The target is a minor tail protein, or possibly one domain of it, and the binder is a 91-residue minibinder.

Target sequence: MANALYDKGREKFLTGDIDWLNDNIKAYLIDVADYTVDLANDEFLDDIPSGAIVATSINLTSKTATSGVADAENVVFTLVEGDQSEAVVLAKDTGTAGTSPLIAYIDNATGLPVTPNGGDITVVWDNGGNKIFKL

Starting binder: DELRERIRELLRSKKFSSAREMLREIDELAEEYIEENYEINSFGNYISQTPGLDDDGRPKGYFQFGVRVDGEDETIRIDLEDFIEEIYKNQ

Folding the sequences together gives this model.
């Protein structure tokens, strides 16, 4: 399944609680040994154990939402060490994990699983018609 | 293969001022080669990675690039271990 969305994230797009363009959106590199995704029920970043987060990006930049298609610049995790990682999560960062809504769970990228080697890890987003995701 | 031979030629042809400069130039050469010889994948997400440095500042690890071959996503991996001799002579 390409770029799955959390159901609670879909809900918050509909209610206006997530503004793709103006909110701070971050990517998180995830070791799934400590986190089993529940797309129906997971709602906030604190549903992901902090020990499962191998790296956190800066805010996504150059975001677009034309025709309901979410896009952004590629994401760089800088100088990553840690456990083999199997997924990337997008979430709105409110500054508090318990109020930071989960948006997307991505586990089908070429090159996942990835084992950090102390260098930079870059997520290059899909350039197909749906980009990162389409609502 | 041709990409690895080009990397060896680069490493033999000059001295670099730092390990990070060396890694940057290998990365640029590999990216250019891949752009010339493969479709850079615009469908599906992919993960790339550059090597890091160890505690002594020496290069460690591998480069990873995503490419598309005959409609399938593949990974190209370049291990620094394959160039140990050239790297030592450059240090």
């Amino acid at each position: 399944m390409a770029n799955a969305l959390y159901d609670k994230g879909r809900e918050k797009f509909l209610t206006g609680d997530i503004d793709w363009l103006n909110d701070n959106i971050k990517a998180y590199l995830i070791d799934v040994a400590d986190y089993t995704v529940d797309l129906a029920n997971d709602e906030f970043l604190d549903d992901i154990p902090s020990g499962a987060i191998v790296a956190t990006s800066i805010n996504l930049t150059s975001k677009t939402a034309t025709s309901g298609v979410a896009d952004a610049e590629n994401v760089v995790f800088t100088l990553v060490e840690g456990d083999q990682s199997e997924a990337v999560v997008l979430a709105k960062d409110t500054g508090t994990a318990g109020t930071s809504p989960l948006i997307a769970y991505i586990d089908n990228a070429t090159g996942l699983p990835v084992t950090p080697n102390g260098g930079d890890i870059t997520v290059v987003w899909d350039n197909g018609g749906n980009k990162i995701f389409k609502l | 293969d041709e990409l690895r031979e080009r990397i060896r030629e680069l490493l033999r042809s000059k001295k670099f001022s730092s390990a990070r400069e060396m890694l940057r130039e290998i990365d640029e050469l590999a990216e250019e080669y891949i752009e010339e010889n493969y479709e850079i994948n615009s469908f599906g997400n992919y993960i790339s990675q550059t090597p890091g440095l160890d505690d002594d500042g020496r290069p460690k690890g591998y480069f990873q690039f995503g490419v598309r071959v005959d409609g399938e996503d593949e990974t190209i991996r370049i291990d620094l271990e394959d160039f140990i001799e050239e790297i030592y002579k450059n240090q």

The site centres on a target strand, I121 to W125, and the loop residues leading into it from A109. The binder's first strand lies alongside, making backbone hydrogen bonds with target T110, T122 and V124. All structures and outcomes here are computed predictions of the interface, not measurements. Each trial is compared with the working design, the best so far.

## Trial 1: P51K and K60R

Both edits fall in binder loops, where P51 grazes target N117 and G119 and K60 forms a salt bridge with target E81. The pair is predicted to bind far more weakly and is dropped. No reliable pose emerges. Arginine keeps the charge, so losing proline's rigidity is the likelier cause, though the edits are not separated.

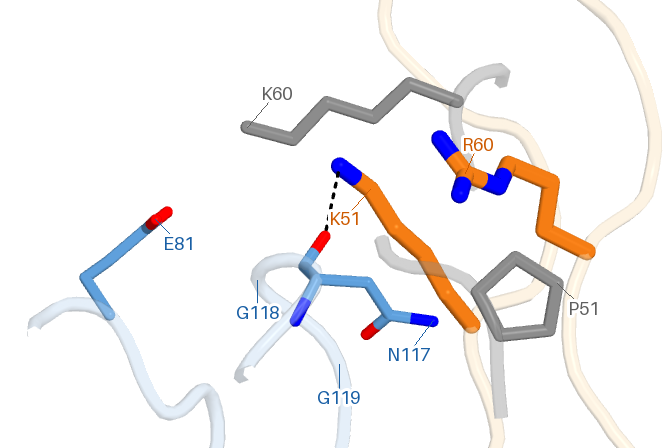
P51K and K60R with target E81 and N117 to G119, showing old side chains in gray, new ones in orange and target residues in blue. These views use one predicted model apiece and draw its polar contacts as dashes; the text goes by what most predictions agree on, which may be fewer bonds.

## Trial 2: Q49Y and E74S

Binder Q49, in the first strand, hydrogen-bonds to target T115 and N117 and rests against I121. Binder E74, in the third strand, only brushes target T110. The calculation strongly disfavors the pair, and the complex has no dependable pose. Tyrosine probably cannot reproduce the hydrogen bonds of glutamine's amide, although E74S may contribute.

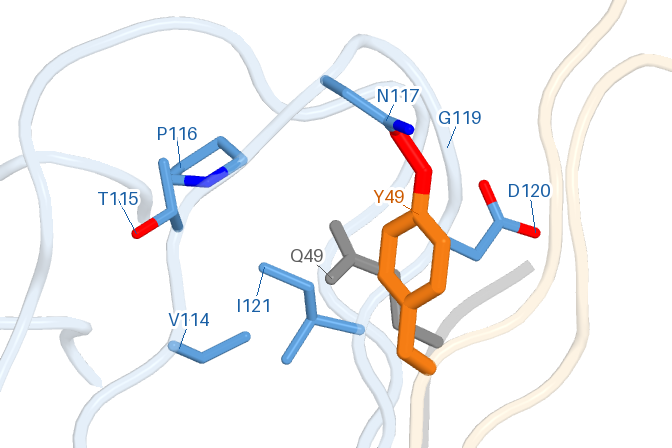
Q49Y with target V114 to N117 and I121.

## Trial 3: G44R and I47Q

The backbone of binder loop residue G44 hydrogen-bonds to target D126. Binder I47, in the first strand, nestles among target A109, G111, L112, V114 and V123. These edits are expected to hurt badly, and the binder cannot be placed with confidence. A polar amide is a poor match for that hydrophobic pocket, and arginine may also strain the glycine loop.

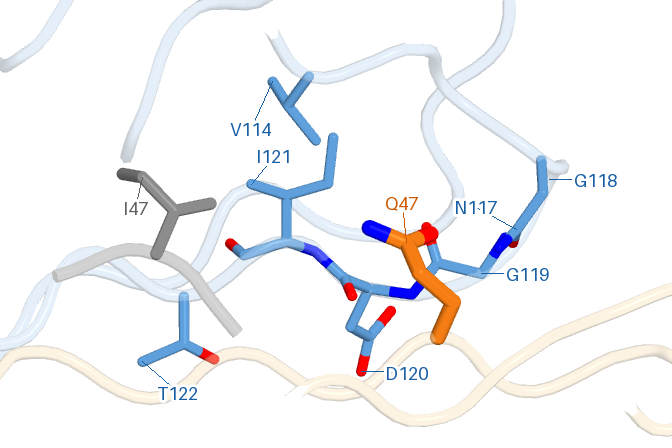
I47Q, laid onto the earlier design's pose, with target V114, N117, I121 and T122.

## Trial 4: T50I

Just past the first strand, binder T50 bonds to the backbone of target D120 through both its backbone and its hydroxyl. Predicted binding is about the same, so T50 stays. Isoleucine keeps the backbone bond and packs against D120, which may offset the lost hydroxyl.

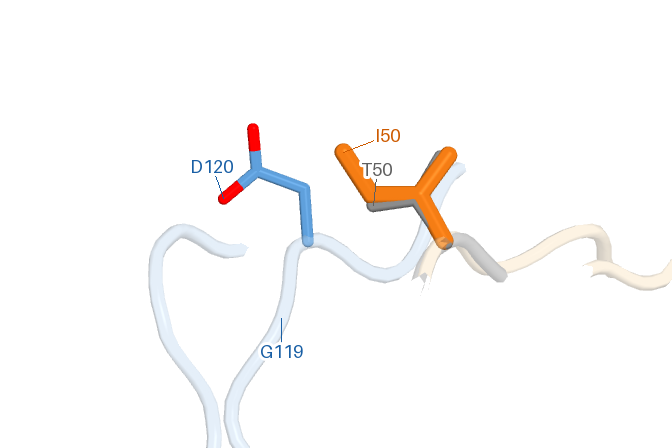
T50I with target G119 and D120.

## Trial 5: G52A

Binder loop residue G52 lies in faint contact with target N117, G118 and G119. Alanine is predicted to bind worse and is not kept. Its methyl meets target G118, and binder N45 and Q49 pick up target W125 and P116, while binder Y62 loses its hydrogen bond to target T115. This mixed exchange does not clearly explain the decline.

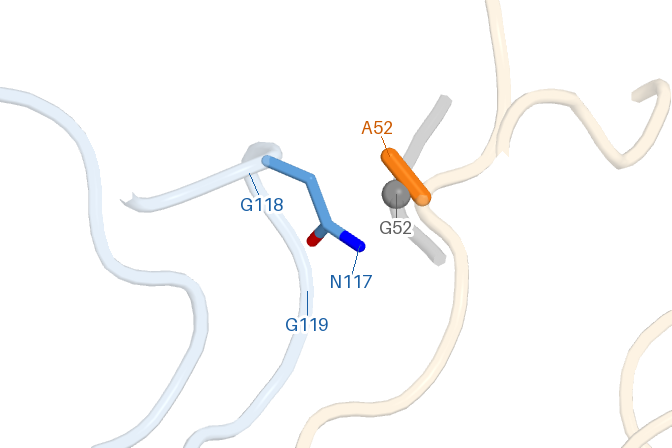
G52A with target N117, G118 and G119.

## Trial 6: Y46R

Binder Y46, in the first strand, lies across target T110 and V124 and pairs with the V124 backbone. Arginine is favored by the calculation and enters the working design. It keeps the backbone bond and packs on V124, presumably through its hydrocarbon stem. Its charge may suit this acidic target, but no salt bridge appears. The shifts elsewhere match those of G52A, so the contacts leave the gain unexplained.

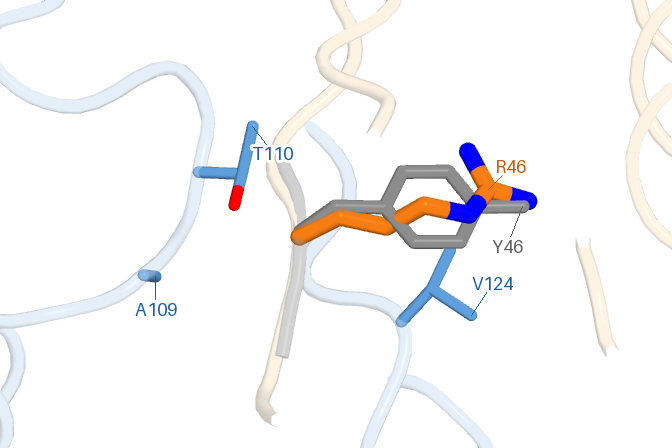
Y46R with target A109, T110 and V124.

## Trial 7: P51S

Binder P51 sits at the rim, just reaching target N117 and G119. Serine is predicted to weaken binding, and proline remains. The same light contacts persist and binder G44 gains a backbone bond to target D126, but binder K60 loses its salt bridge to target E81. Proline may matter mainly for holding the loop's shape, which would also fit trial 1.

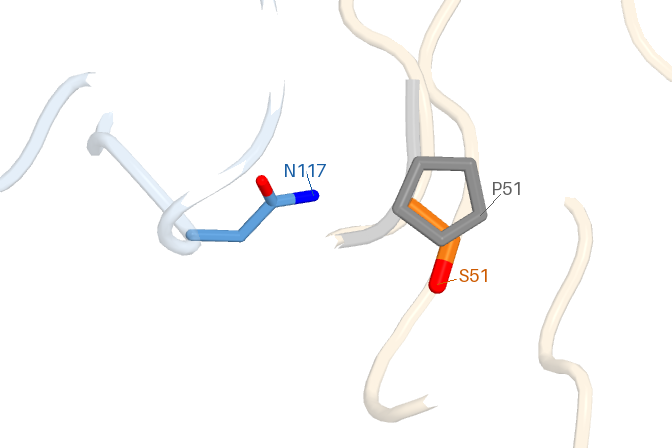
P51S with target N117.

## Trial 8: E39Y and R46T

Binder E39 is a loop residue with no lasting target contact, while R46 packs against target V124 and pairs with its backbone. The calculation shows no clear preference, so neither edit is adopted. Y39 makes no steady contact either, and T46 keeps only the backbone bond. New hydrogen bonds from binder S42, G44 and Y62 may compensate. A positive charge at 46 appears dispensable.

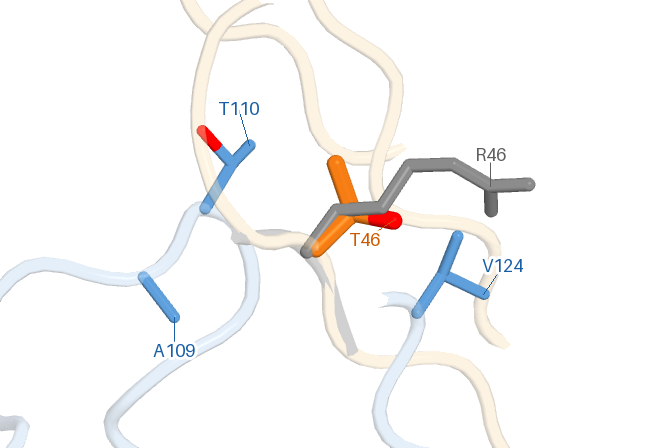
R46T with target A109, T110 and V124.

## Trial 9: G52P

Binder G52 offers no side chain to the target's N117 to G119 turn, which it only skims. With proline the binder is predicted to bind more tightly, and the edit is carried forward. The ring packs against all of that turn, and binder Y62 settles onto target N117, though binder T50 and K60 each lose a polar contact. Since alanine was disfavored, the benefit probably comes from the ring's shape and stiffness rather than added bulk alone.

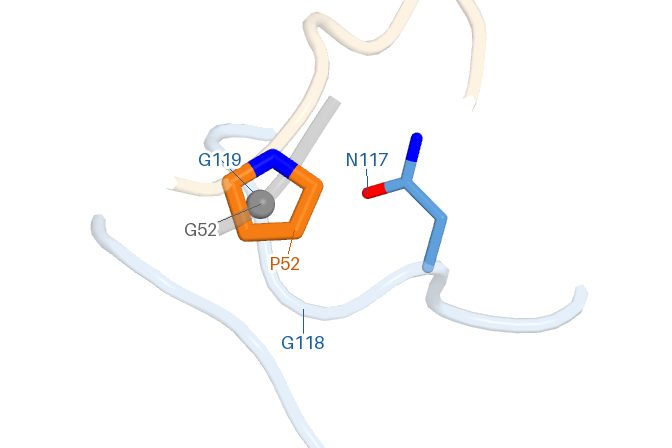
G52P with target N117, G118 and G119.

## Trial 10: R46F and I84E

In the working design, binder R46 now touches both target T110 and V124. Binder I84, in the third helix, has no steady contact with the target. Together the edits are expected to help, and both join the working design.

F46 covers the same residues with a nonpolar ring, while E84 stays out of contact. The second helix also engages: binder R20 packs on target L79, and binder R24 meets target V76 and forms a salt bridge with D120. Binder P52 and Y62 give up some contact with the target's turn. The broader footprint may explain the gain, but neither edit can be credited alone.

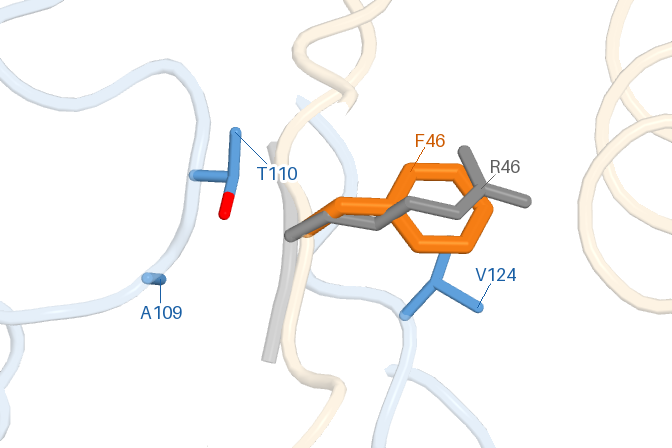
R46F with target A109, T110 and V124.

## Trial 11: E35S

From the second helix, binder E35 leans on target V124. Serine leaves predicted binding essentially unchanged and is not taken up. It only grazes target V124 and N127, while binder E31 gains packing and a hydrogen bond at target T122, perhaps making up the difference.

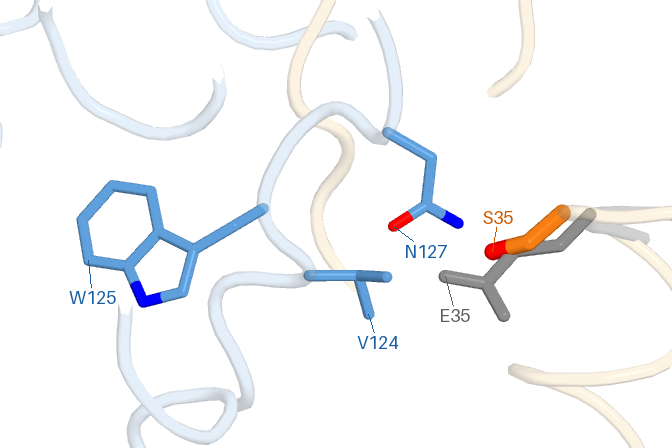
E35S with target V124, W125 and N127.

## Trial 12: S48F

Binder S48, in the first strand, pairs with target T122 through its backbone. Phenylalanine is predicted to weaken binding sharply. The backbone bond survives and the ring reaches target V124, but binder R20 loses target L79 and D120, and binder R24 loses target V76. The larger side chain may wedge the second helix away from the target.

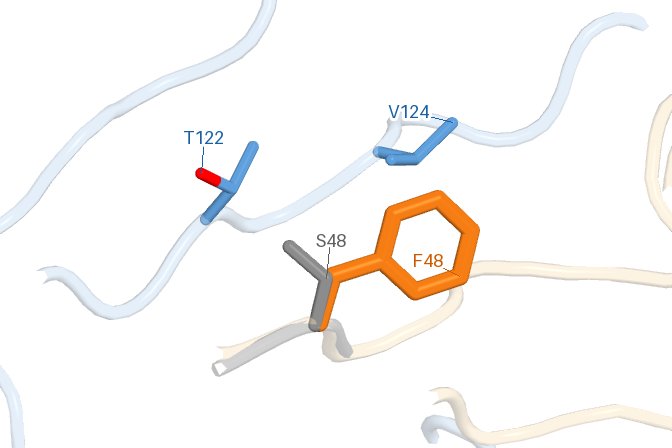
S48F with target T122 and V124.

## Trial 13: D27L

Binder D27, in the second helix, makes only glancing contact with target T122. Leucine is heavily disfavored by the calculation. It gains no real packing, and binder R20 and R24 lose the same contacts as with S48F. Aspartate may help position those nearby arginines, a role leucine could not fill.

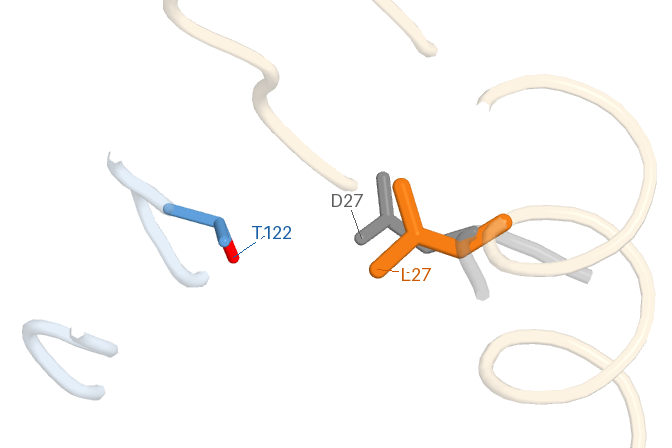
D27L with target T122.

## Trial 14: T50L and G66Y

Binder T50 hydrogen-bonds to target N117 and D120, and G66, in the second strand, lightly touches target T110 and G111. This variant is predicted to bind worse and is set aside. L50 keeps the backbone bonds and packs on D120, and Y66 packs on T110 and G111. However, binder E35, F46 and I47 lose packing on target V124, T110 and V114, respectively. Because isoleucine was tolerated at 50, crowding by tyrosine is a plausible but untested cause.

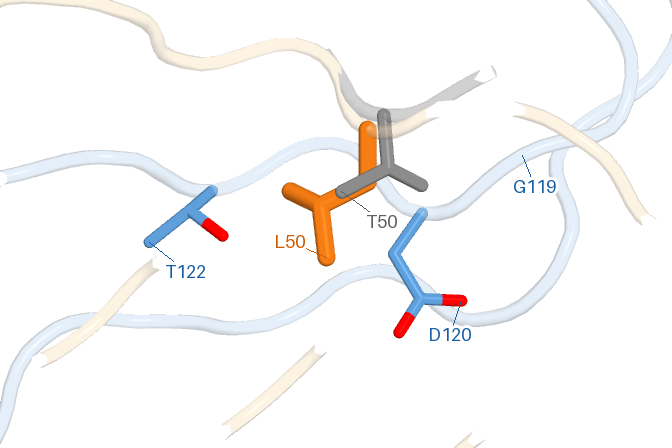
T50L with target G119, D120 and T122.

## Trial 15: S48F and P52D

Binder S48 pairs with the backbone of target T122, and P52 rests on target N117 and G118. The combination is expected to hurt severely, and no trustworthy pose is found. S48F was already very costly alone. Aspartate may add to that by loosening the loop and bringing negative charge toward an acidic target.

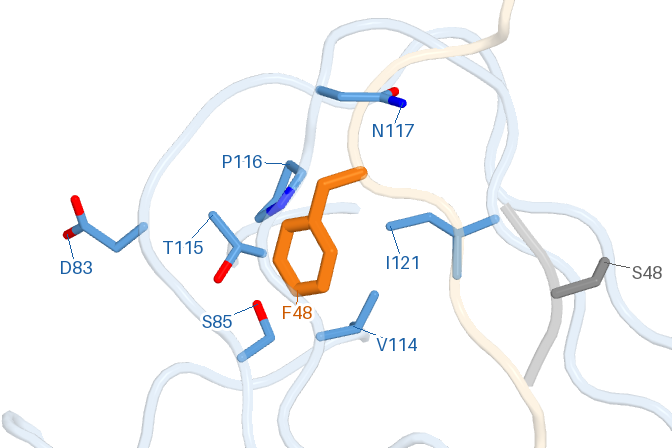
S48F, laid onto the earlier design's pose, with target V114 to N117 and I121.

## Trial 16: S48N

Binder S48, the backbone partner of target T122, is replaced this time by a modestly larger polar residue. Asparagine is predicted to bind much more weakly. The strand pairing holds, yet binder R20 and R24 again lose contacts with target L79, D120 and V76. That polar and aromatic replacements behave alike suggests that size is the constraint.

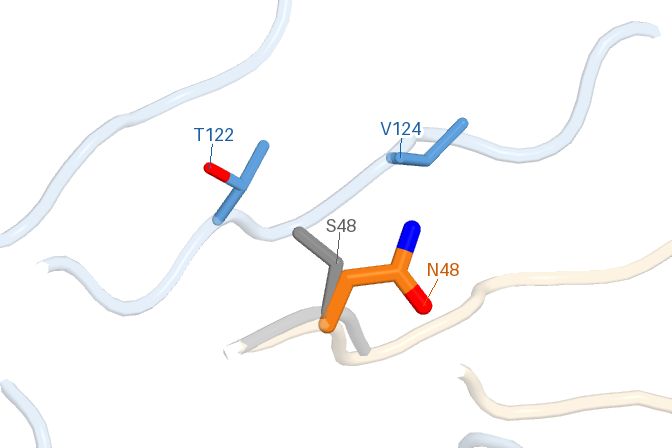
S48N with target T122 and V124.

## Trial 17: P52K

The ring of binder P52 sits against target N117 and G118. The calculation disfavors lysine by a wide margin. K52 retains only G118, and new contacts from binder F43 and G44 to target N108 and D126 do not make up for it. As with the other residues tried here, it probably lacks proline's compact fit and backbone restraint.

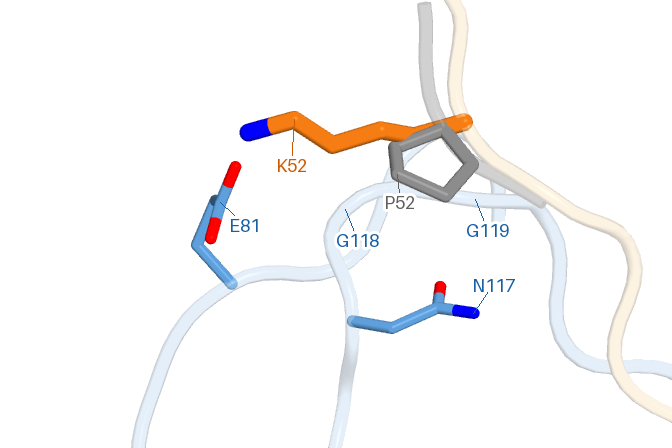
P52K with target E81 and N117 to G119.

## Trial 18: E31R and E35K

Binder E31 and E35, a helical turn apart, both pack on target V124. Reversing their charges is predicted to weaken binding greatly. R31 still packs there, K35 hardly does, and binder R24 loses target V76 and its salt bridge to D120. Serine was tolerated at 35, so added positive charge unsettling the arginine-bearing helix is a likelier explanation than the loss of E35 itself.

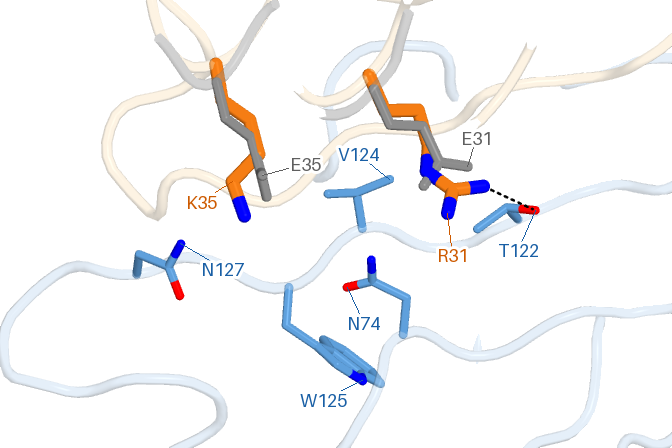
E31R and E35K with target N74, T122, V124 and N127.

## Trial 19: T50P and D56G

Binder T50 makes backbone bonds to target N117 and D120, while loop residue D56 has no stable target contact. The pair is predicted to bind far worse, with no credible pose, and is discarded. Unlike threonine, isoleucine or leucine, proline has no backbone NH to donate, so it probably disrupts the pairing. The extra flexibility of G56 may also contribute.

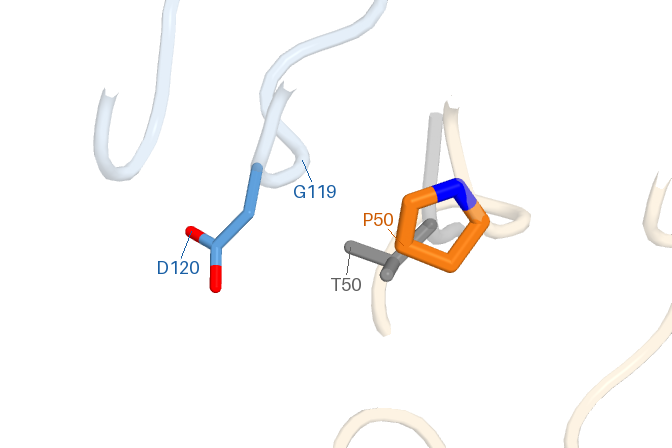
T50P with target G119 and D120.

## What the target wants

The overall best is the design from trial 10, which differs from the start by Y46F, G52P and I84E. It is predicted to bind far better than the starting binder, with a confidently modelled interface.

Final binder: DELRERIRELLRSKKFSSAREMLREIDELAEEYIEENYEINSFGNFISQTPPLDDDGRPKGYFQFGVRVDGEDETIRIDLEDFEEEIYKNQ

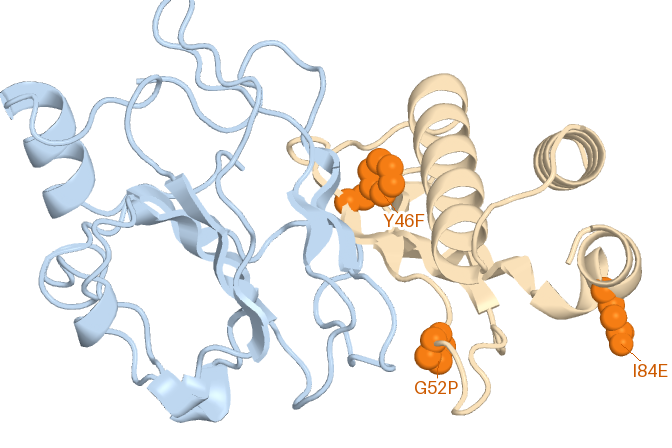
The final complex, with the target in pale blue, the binder in pale orange and side chains that differ from the start as orange spheres.

The predictions favor a binder strand, residues 45 to 50, whose backbone pairs with target T110, D120, T122 and V124. Along it, N45 hydrogen-bonds to target N3 and D126, hydrophobic I47 fills the pocket at target L112, V114 and V123, and the Q49 amide bonds to the target's T115 and N117 backbone. Position 46 accepts varied side chains, with phenylalanine over target T110 and V124 in the best design. Position 48 appears to need a small residue, while 50 tolerates threonine or isoleucine. Prolines are preferred at binder 51 and 52, beside the target's glycine-rich turn.

The predictions also favor keeping the second helix engaged, with binder R20 and R24 reaching target V76, L79 and D120, and with D27 retained. They argue against larger residues at 48, leucine at 27 and replacing either proline. On the weaker evidence of paired edits, they also discourage a polar residue at 47, an aromatic at 49 or 66, proline at 50, and positive charges at 31 and 35 together.